Client: The target is diaminopimelate epimerase from Cyanophyceae: MSARLTPRLSFHKYQGLGNDFILVDNRWQSQPCLSPEEAVALCDRRFGVGADGVIFLLPGQEGADFSMRLFNSDGSEAEMCGNGIRCLARFLQDLGIPGRDGAYQIHTLAGRIVPQ

The starting nanobody, numbered sequentially along its chain, is: QVQLQESGGGSVQPGGSLTLSCAASGYDSDDVRYGWFRQAPGKENEGVAAIGGANGETTYADSVKGRFTISRDNAKDTVYLRMNSLKPEDTAIYYCASYDESSNFRSAELYWGQGTQVTVSS

In silico complex, binder last:
């Protein structure tokens, strides 16, 4: 039951239509690097960075190029979010990762999504 | 490279006072946002106080409002948490965290230190 704080977190803020998200390149492991409670703290606009949620870019699974997990600012997990997937695709482009034939194959809790 | 070093923790009796310090190195901007967080045994991490970059806006958790004061000395790149009227429930490890608000929002680093223990007991 000990709390865990990571010593350093690289993050990026992206905005969609009316939402902002903290994006984390989490490709070194298959599980989010933050717990839901840590994501709540990070999203807190008073004490943290402030956002509507945290999006984790994870290694691919089930044949996808990458996976996405999203913790909302209240600690719940979204299965998919249209604004979120658009932010993730932009994040991949900003990281210099080319899409396969101009697209990314992304595993989500709601299934496979192919943003352009 | 940014480093944060907390200090000033210790043991005090209820009603006592302590001042925590968070010394930062490696920033070249006054637009750094700082926050204090704490974790008590068996409890979740919680935000305590924050101070914004250039405008110095402060925010406090309801549980410490009126008792704790956050401040900063830009000349020393140091943030302070003055804690008065301490209660046993304030017992926790206190962490300082920071990031530079002036950096490109597309790429930023959140840093935190190793923490400093505050114990309030009779």
């Amino acid at each position: 039951m000990s709390a865990r704080l990571t010593p350093r977190l690289s993050f990026h803020k992206y905005q969609g239509l009316g939402n902002d998200f903290i994006l984390v390149d989490n490709r070194w492991q298959s599980q989010p690097c933050l717990s839901p409670e840590e994501a709540v703290a990070l999203c807190d606009r008073r004490f943290g960075v402030g956002a509507d949620g945290v999006i984790f870019l994870l290694p691919g699974q089930e044949g996808a190029d990458f996976s996405m997990r999203l913790f909302n600012s209240d600690g719940s997990e979204a299965e998919m979010c249209g604004n979120g997937i658009r932010c993730l695709a932009r994040f991949l482009q900003d990281l210099g990762i080319p899409g396969r034939d101009g697209a990314y194959q992304i595993h989500t809790l709601a299934g496979r999504i192919v943003p352009q | 490279q940014v480093q944060l070093q907390e200090s000033g923790g210790g043991s005090v009796q209820p009603g006592g006072s302590l001042t925590l310090s968070c010394a930062a190195s490696g920033y070249d901007s006054d637009d750094v946002r700082y926050g204090w967080f704490r974790q008590a045994p068996g409890k979740e991490n919680e935000g305590v106080a924050a101070i914004g970059g250039a405008n110095g806006e402060t925010t406090y958790a309801d549980s410490v409002k009126g008792r704790f004061t956050i401040s900063r000395d830009n000349a020393k790149d140091t943030v302070y948490l003055r804690m008065n009227s301490l209660k046993p429930e304030d017992t926790a490890i206190y962490y300082c965290a920071s990031y530079d608000e002036s950096s490109n929002f597309r790429s930023a680093e959140l840093y935190w230190g190793q923490g400093t223990q505050v114990t309030v007991s009779s």

Consultant: Every structure and binding effect discussed here is computed, not measured.

Client: Does S107R/E109D, in CDR3, strengthen the nanobody's hold on the target?

Consultant: Yes, predicted binding improves. S107 only grazes the target's F11 and H12, whereas arginine lies against H12. The shorter D109 keeps the hydrogen bond to target S10 and trades a salt bridge with R8 for packing. The binder's R106 also loses its salt bridge to target D94. The added packing may outweigh these losses, but neither substitution can be credited alone. This becomes the template, the best design so far, on which the next is built.

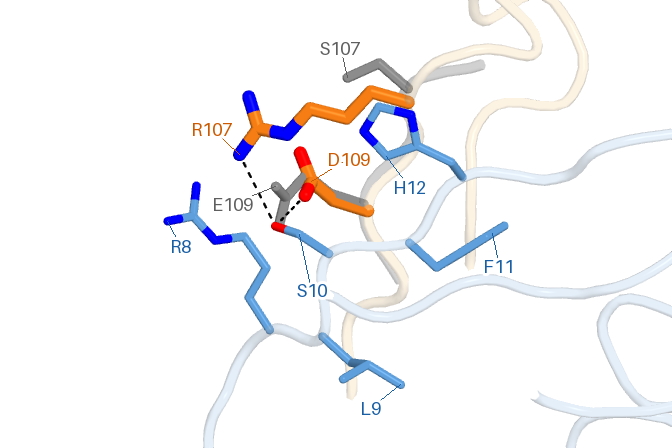
S107R/E109D beside target R8, S10 and H12, with old side chains gray, new ones orange and target residues blue. Throughout, dashed lines are the polar contacts of just the one model drawn; the text goes by what most predictions agree on, which may be fewer bonds.

Client: Compare Y99H with the template: which binds more tightly?

Consultant: Neither; they look equivalent in the predictions. Y99, in CDR3, rests on the target's F11 and V49, while the smaller histidine reaches only V49. Meanwhile the binder's R106 gains contacts with target Y14 and D94, which may compensate, although it also nears the like-charged R90. Tyrosine stays.

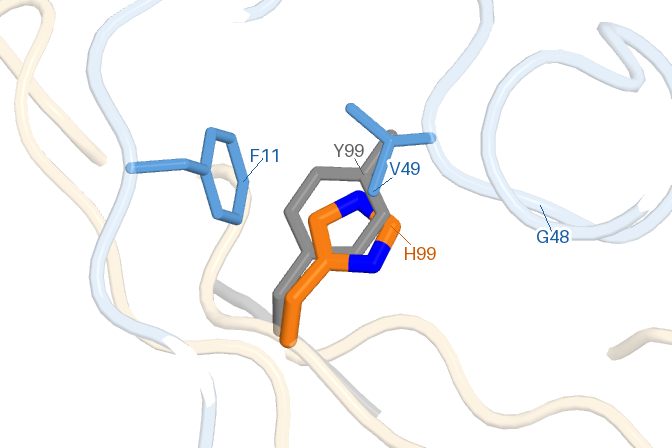
Y99H near target F11, G48 and V49.

Client: Is A108Y/L110H worse at binding than the template?

Consultant: Yes, it is predicted to be worse. Both CDR3 positions keep their backbone hydrogen bonds, to target F11 and L9 respectively, and still touch F11. Tyrosine adds contact with target K13 and histidine with L42, but the binder's D109 stops packing on S10. A polar ring may suit these hydrophobic surroundings less well than leucine, though either substitution could be responsible.

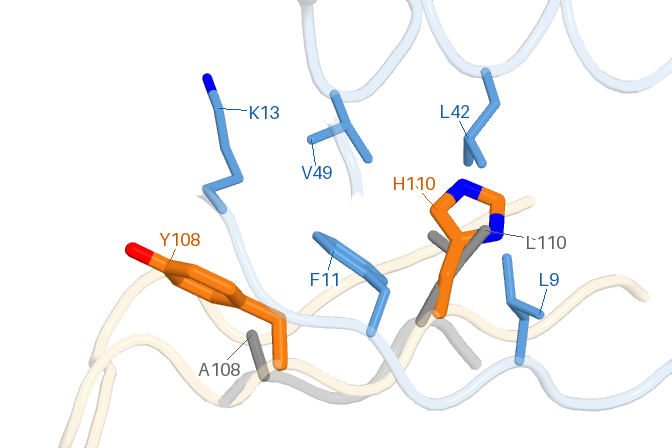
A108Y/L110H with target L9, F11, K13 and L42.

Client: How does F105M/Y111K stack up against the template?

Consultant: Far behind it, with no reliable bound arrangement predicted. In the template's CDR3, F105 makes a backbone hydrogen bond with target K13, and Y111 lies against R8. Lysine would put a positive charge beside that arginine, a plausible but unisolated cause.

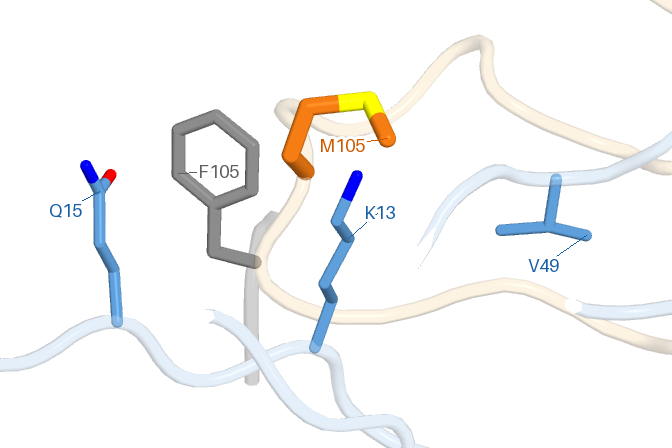
F105M near target K13, Q15 and V49.

Client: Is Y99W/L110I a stronger or weaker binder than the template?

Consultant: Much weaker by prediction, and the complex cannot be modelled with confidence. Y99 and L110 both lean on the target's F11. Enlarging one and moving the other's branch point toward the backbone may spoil that shared fit.

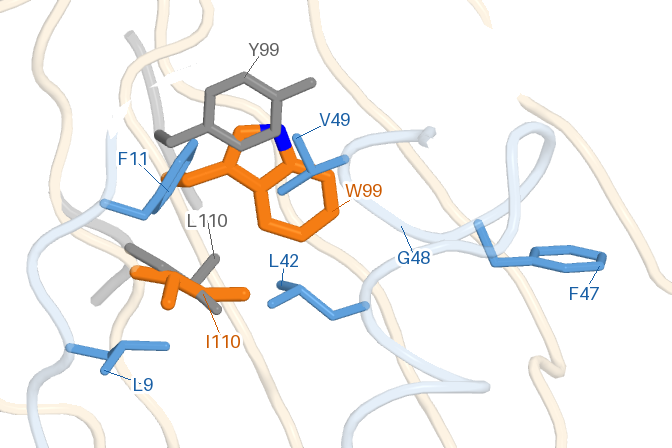
Y99W/L110I around target L9, F11 and V49.

Client: Does L110K strengthen binding?

Consultant: No, predicted binding gets much weaker, and no convincing placement emerges. Leucine covers the target's F11 while its backbone bonds to L9. Lysine would bring a charge into that greasy spot, where shedding its water is probably too costly.

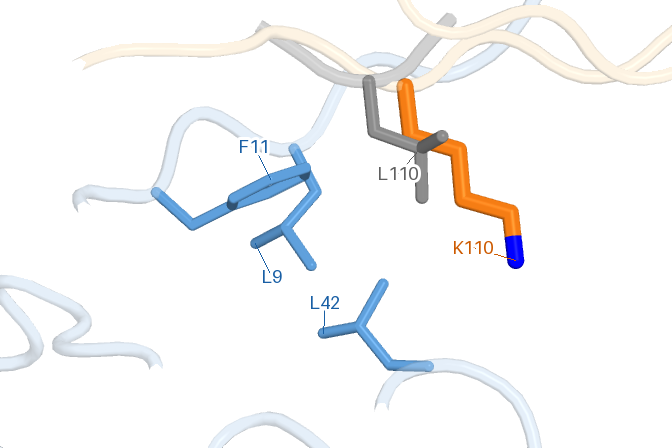
L110K beside target L9, F11 and L42.

Client: Which binds more tightly, Y99G or the template?

Consultant: The template, by a wide predicted margin; the variant finds no dependable binding position. Glycine removes the ring that covers target F11 and V49 and may also loosen the base of CDR3. Since histidine is tolerated, a ring of moderate size seems valuable here.

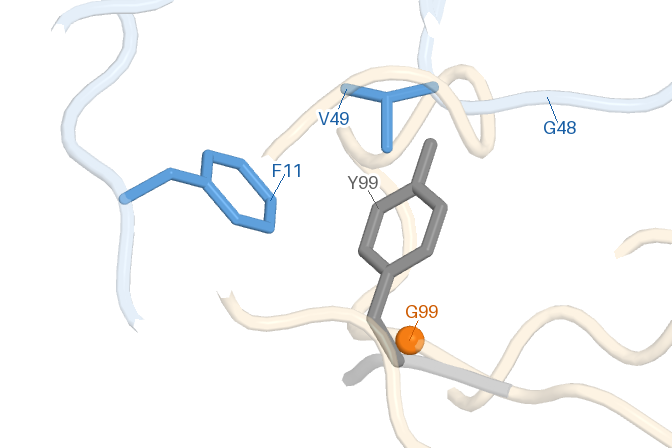
Y99G laid onto the earlier design's pose, with target F11, G48 and V49.

Client: Is R33V/F105G/D109E worse at binding than the template?

Consultant: Yes, far worse in the predictions. In CDR1, R33 hydrogen bonds to the backbone of target R46, which valine's side chain cannot do. G105 loses the backbone bond to target K13 and only brushes it. E109 restores the salt bridge with R8 and keeps its bond to S10, apparently without making up for the losses. Their separate costs are unknown.

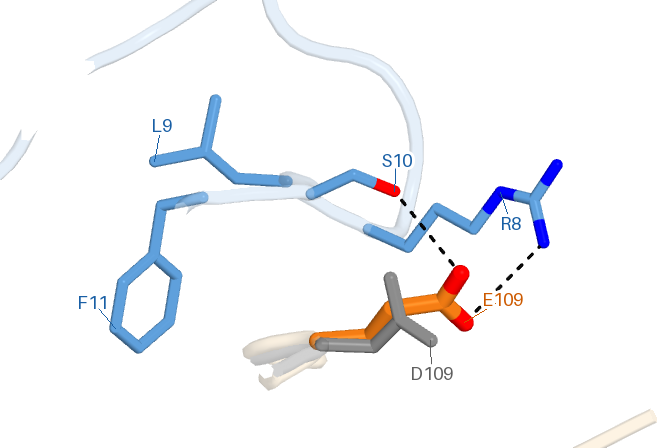
D109E beside target R8, L9, S10 and F11.

Client: How does A108D stack up against the template?

Consultant: Behind it on predicted binding. Like alanine, aspartate bonds to the backbone of target F11 and packs against that residue. The contacts therefore don't explain the drop, though a charge beside an aromatic ring may be unwelcome.

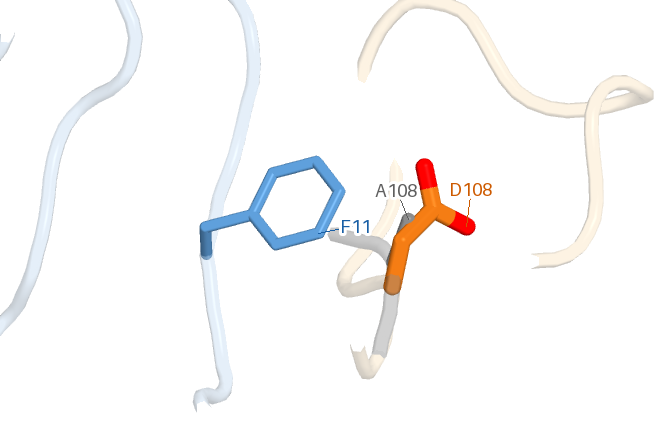
A108D next to target F11.

Client: Is R33K/A50M/F105N stronger or weaker than the template?

Consultant: Weaker, as modelled. K33 fails to keep arginine's hydrogen bond to target R46, and N105 loses its hold on K13. In CDR2, M50 touches target F47 as alanine does, but the binder's A61 comes off F47 and L110 comes off F11. The larger methionine may be shifting the fit, and R106's new contacts with target Y14 and D94 do not rescue the design.

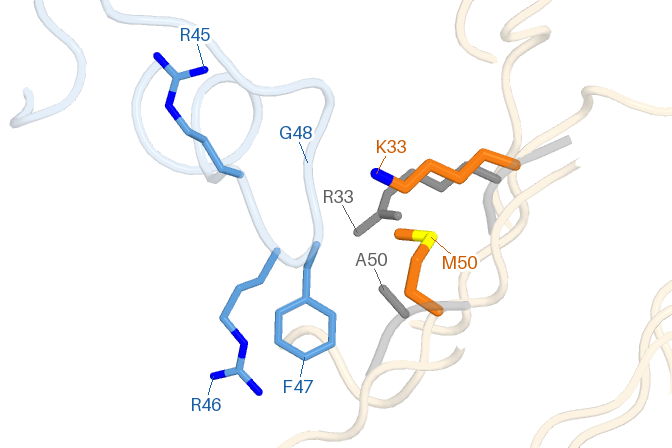
R33K and A50M near target R46 and F47.

Client: Does R106I/L110V strengthen the nanobody's grip?

Consultant: No, it is predicted to be far weaker, with no trustworthy structure for the complex. In the template, R106 hydrogen bonds to target H12 through its backbone, and L110 sits on F11. Valine may be too short to replace leucine, and both new side chains branch near the backbone, which could distort the loop.

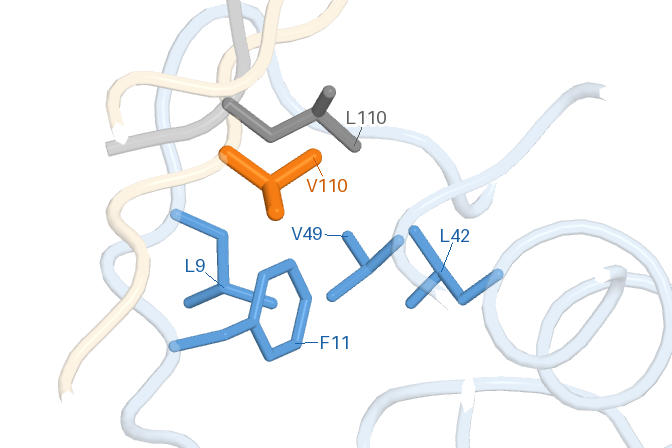
L110V with target L9, F11, L42 and V49.

Client: Compare R107W/D109Y with the template: which binds more tightly?

Consultant: The template is expected to, by a long way, and the variant's placement is uncertain. R107 lies on target H12, while D109 contacts R8 and hydrogen bonds to S10. Bulky aromatics may fit poorly along this polar face of the target's strand.

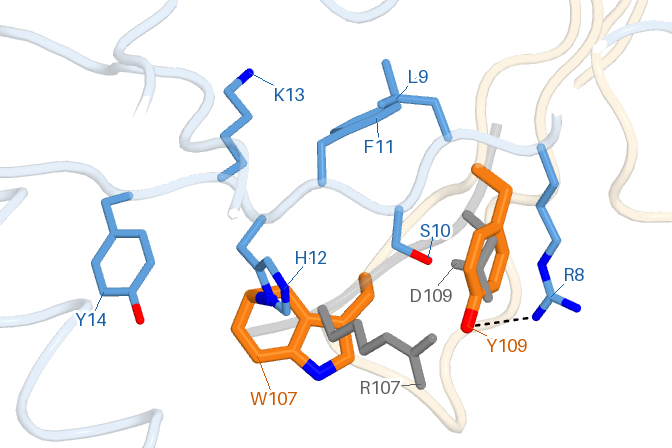
R107W/D109Y along target R8, S10 and H12.

Client: Is F105E/R107S/L110W worse at binding than the template?

Consultant: No, they're predicted to be comparable. E105 gives up the backbone bond to target K13, and S107 swaps packing on H12 for a hydrogen bond. W110 keeps its backbone bond to L9 and spreads from F11 onto L9, L42, G48 and V49. That wider hydrophobic contact may offset losses elsewhere, but the template stays.

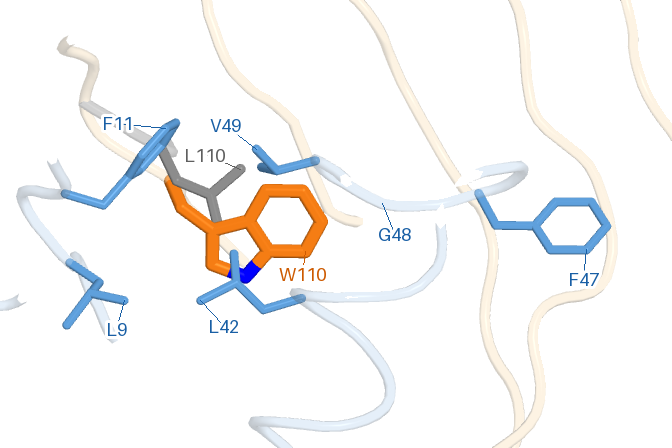
L110W among target L9, F11, L42, G48 and V49.

Client: How does Y99W alone stack up against the template?

Consultant: It falls behind in the predictions. Tryptophan keeps target V49 and picks up G48 but leaves F11, suggesting that the larger ring fits less well. The drop is smaller than with Y99W/L110I, so isoleucine probably adds harm in that pair.

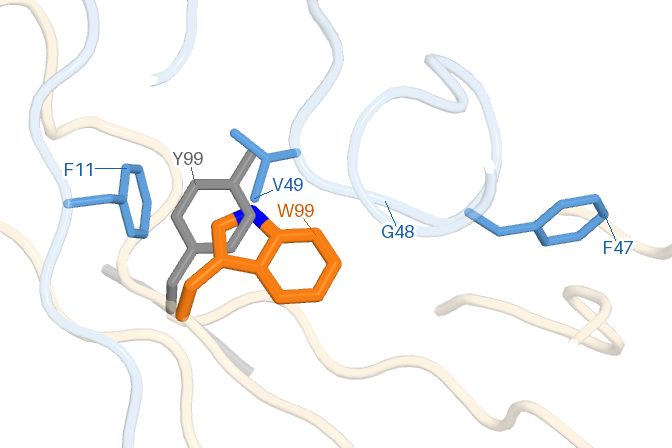
Y99W with target F11, G48 and V49.

Client: Is A108S a stronger or weaker binder than the template?

Consultant: Stronger, by prediction. Serine retains alanine's backbone bond and packing with target F11, and the binder's R106 regains its salt bridge to D94. A small, neutral side chain may settle the loop favorably, although the contacts at 108 itself offer no explanation. A108S joins the template.

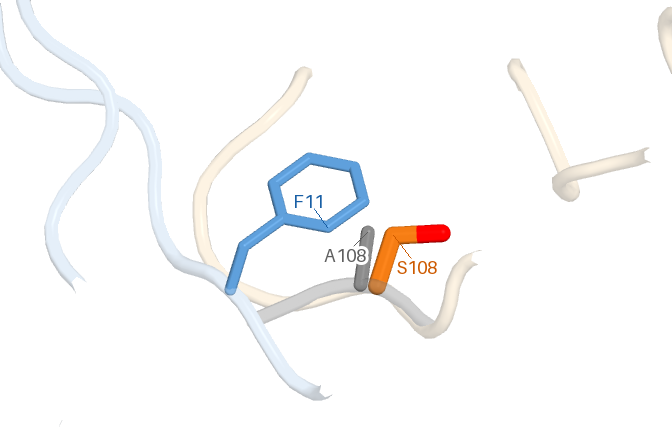
A108S next to target F11.

Client: Does N104D strengthen binding?

Consultant: No, predicted binding stays roughly where it was. Neither asparagine nor aspartate at this CDR3 position makes lasting contact with the target, so the added charge seems to have no partner. The template keeps N104.

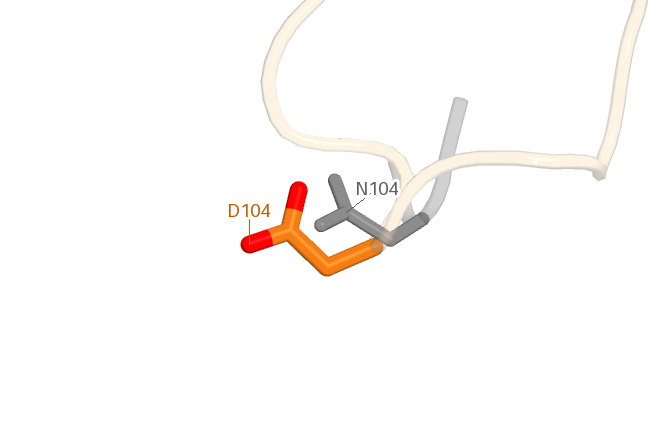
N104D, with no target residue close enough to be drawn.

Client: Which binds more tightly, L110M or the template?

Consultant: The template does, as computed. Methionine keeps the backbone bond to target L9 but moves from F11 to L42. The binder's Y99 also loses F11, and R106 loses its salt bridge to D94. Being hydrophobic seems insufficient here unless the shape fits too.

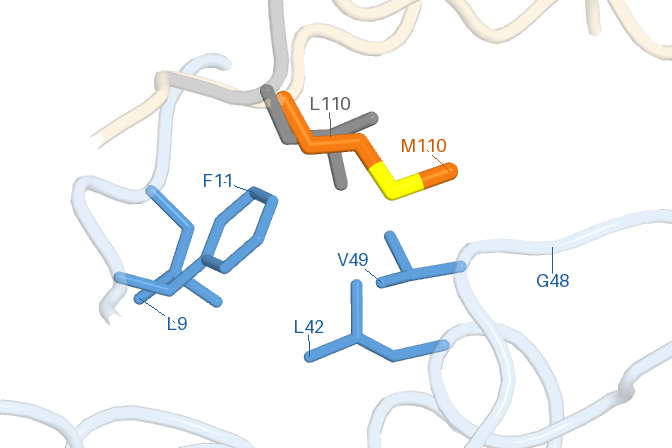
L110M near target L9, F11 and L42.

Client: Is N104D/F105G/R106E worse at binding than the template?

Consultant: No, it's predicted to be better. D104, previously out of contact, now forms a salt bridge with target R90 and a hydrogen bond to the backbone of Q15. F105 packs against K13 in the template, whereas G105 uses its backbone to bond with H12 and K13. E106 gives up arginine's salt bridge to D94 and makes only glancing contact.

Glycine's flexibility may let the loop bring D104 into reach, helped by the removal of a positive charge near R90. N104D alone is neutral and F105G appears in a much poorer design, so the benefit seems to depend on context. All three are kept.

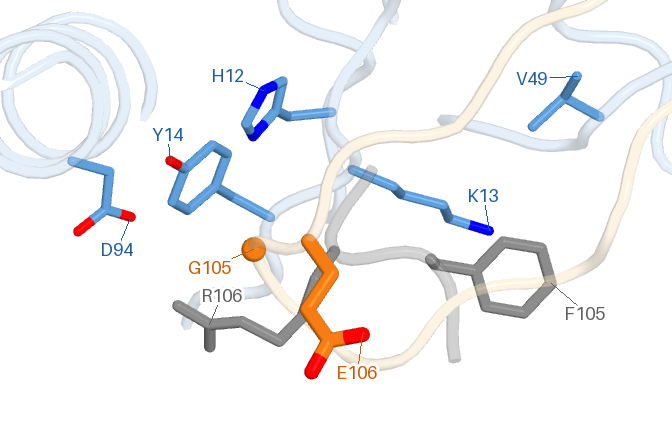
F105G and R106E near target H12, K13, Y14 and D94.

Client: Which design comes out best overall?

Consultant: That last one, carrying N104D/F105G/R106E/S107R/A108S/E109D. It is predicted to bind far better than the starting nanobody, with a confidently modelled interface. Its sequence is: QVQLQESGGGSVQPGGSLTLSCAASGYDSDDVRYGWFRQAPGKENEGVAAIGGANGETTYADSVKGRFTISRDNAKDTVYLRMNSLKPEDTAIYYCASYDESSDGERSDLYWGQGTQVTVSS

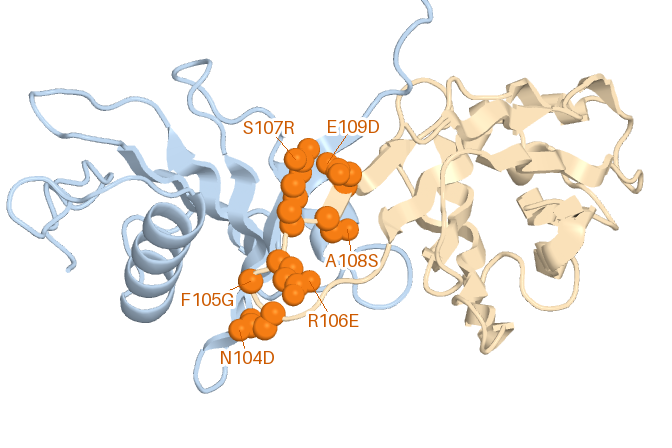
The whole final complex, with the target pale blue, the binder pale orange and side chains that differ from the start as orange spheres.

Client: So what does this target want from a binder?

Consultant: The predictions favor a CDR3 that runs alongside the target's strand, pairing backbone to backbone: binder G105 with K13, S108 with F11, L110 with L9 and framework W112 with P7.

Target F11 is the hydrophobic centre. It favors tyrosine at binder position 99, though histidine is tolerated, a small neutral residue at 108, and leucine at 110, where tryptophan holds level in one combination. The strand's polar face suits R107 against H12 and D109 bonded to S10, with Y111 lying on R8. Further along, D104 reaches target R90 and Q15 when accompanied by G105 and E106.

On the target's neighbouring loop, the binder's F37, A50, T59 and A61 surround F47, and R33 bonds to the backbone of R46. Both designs that replace R33 fare worse, though each has other changes.

The predictions argue against glycine or tryptophan at 99, aspartate at 108, and lysine or methionine at 110. On evidence from combinations only, they also discourage isoleucine, valine or histidine at 110, lysine at 111, and bulky aromatics at 107 and 109.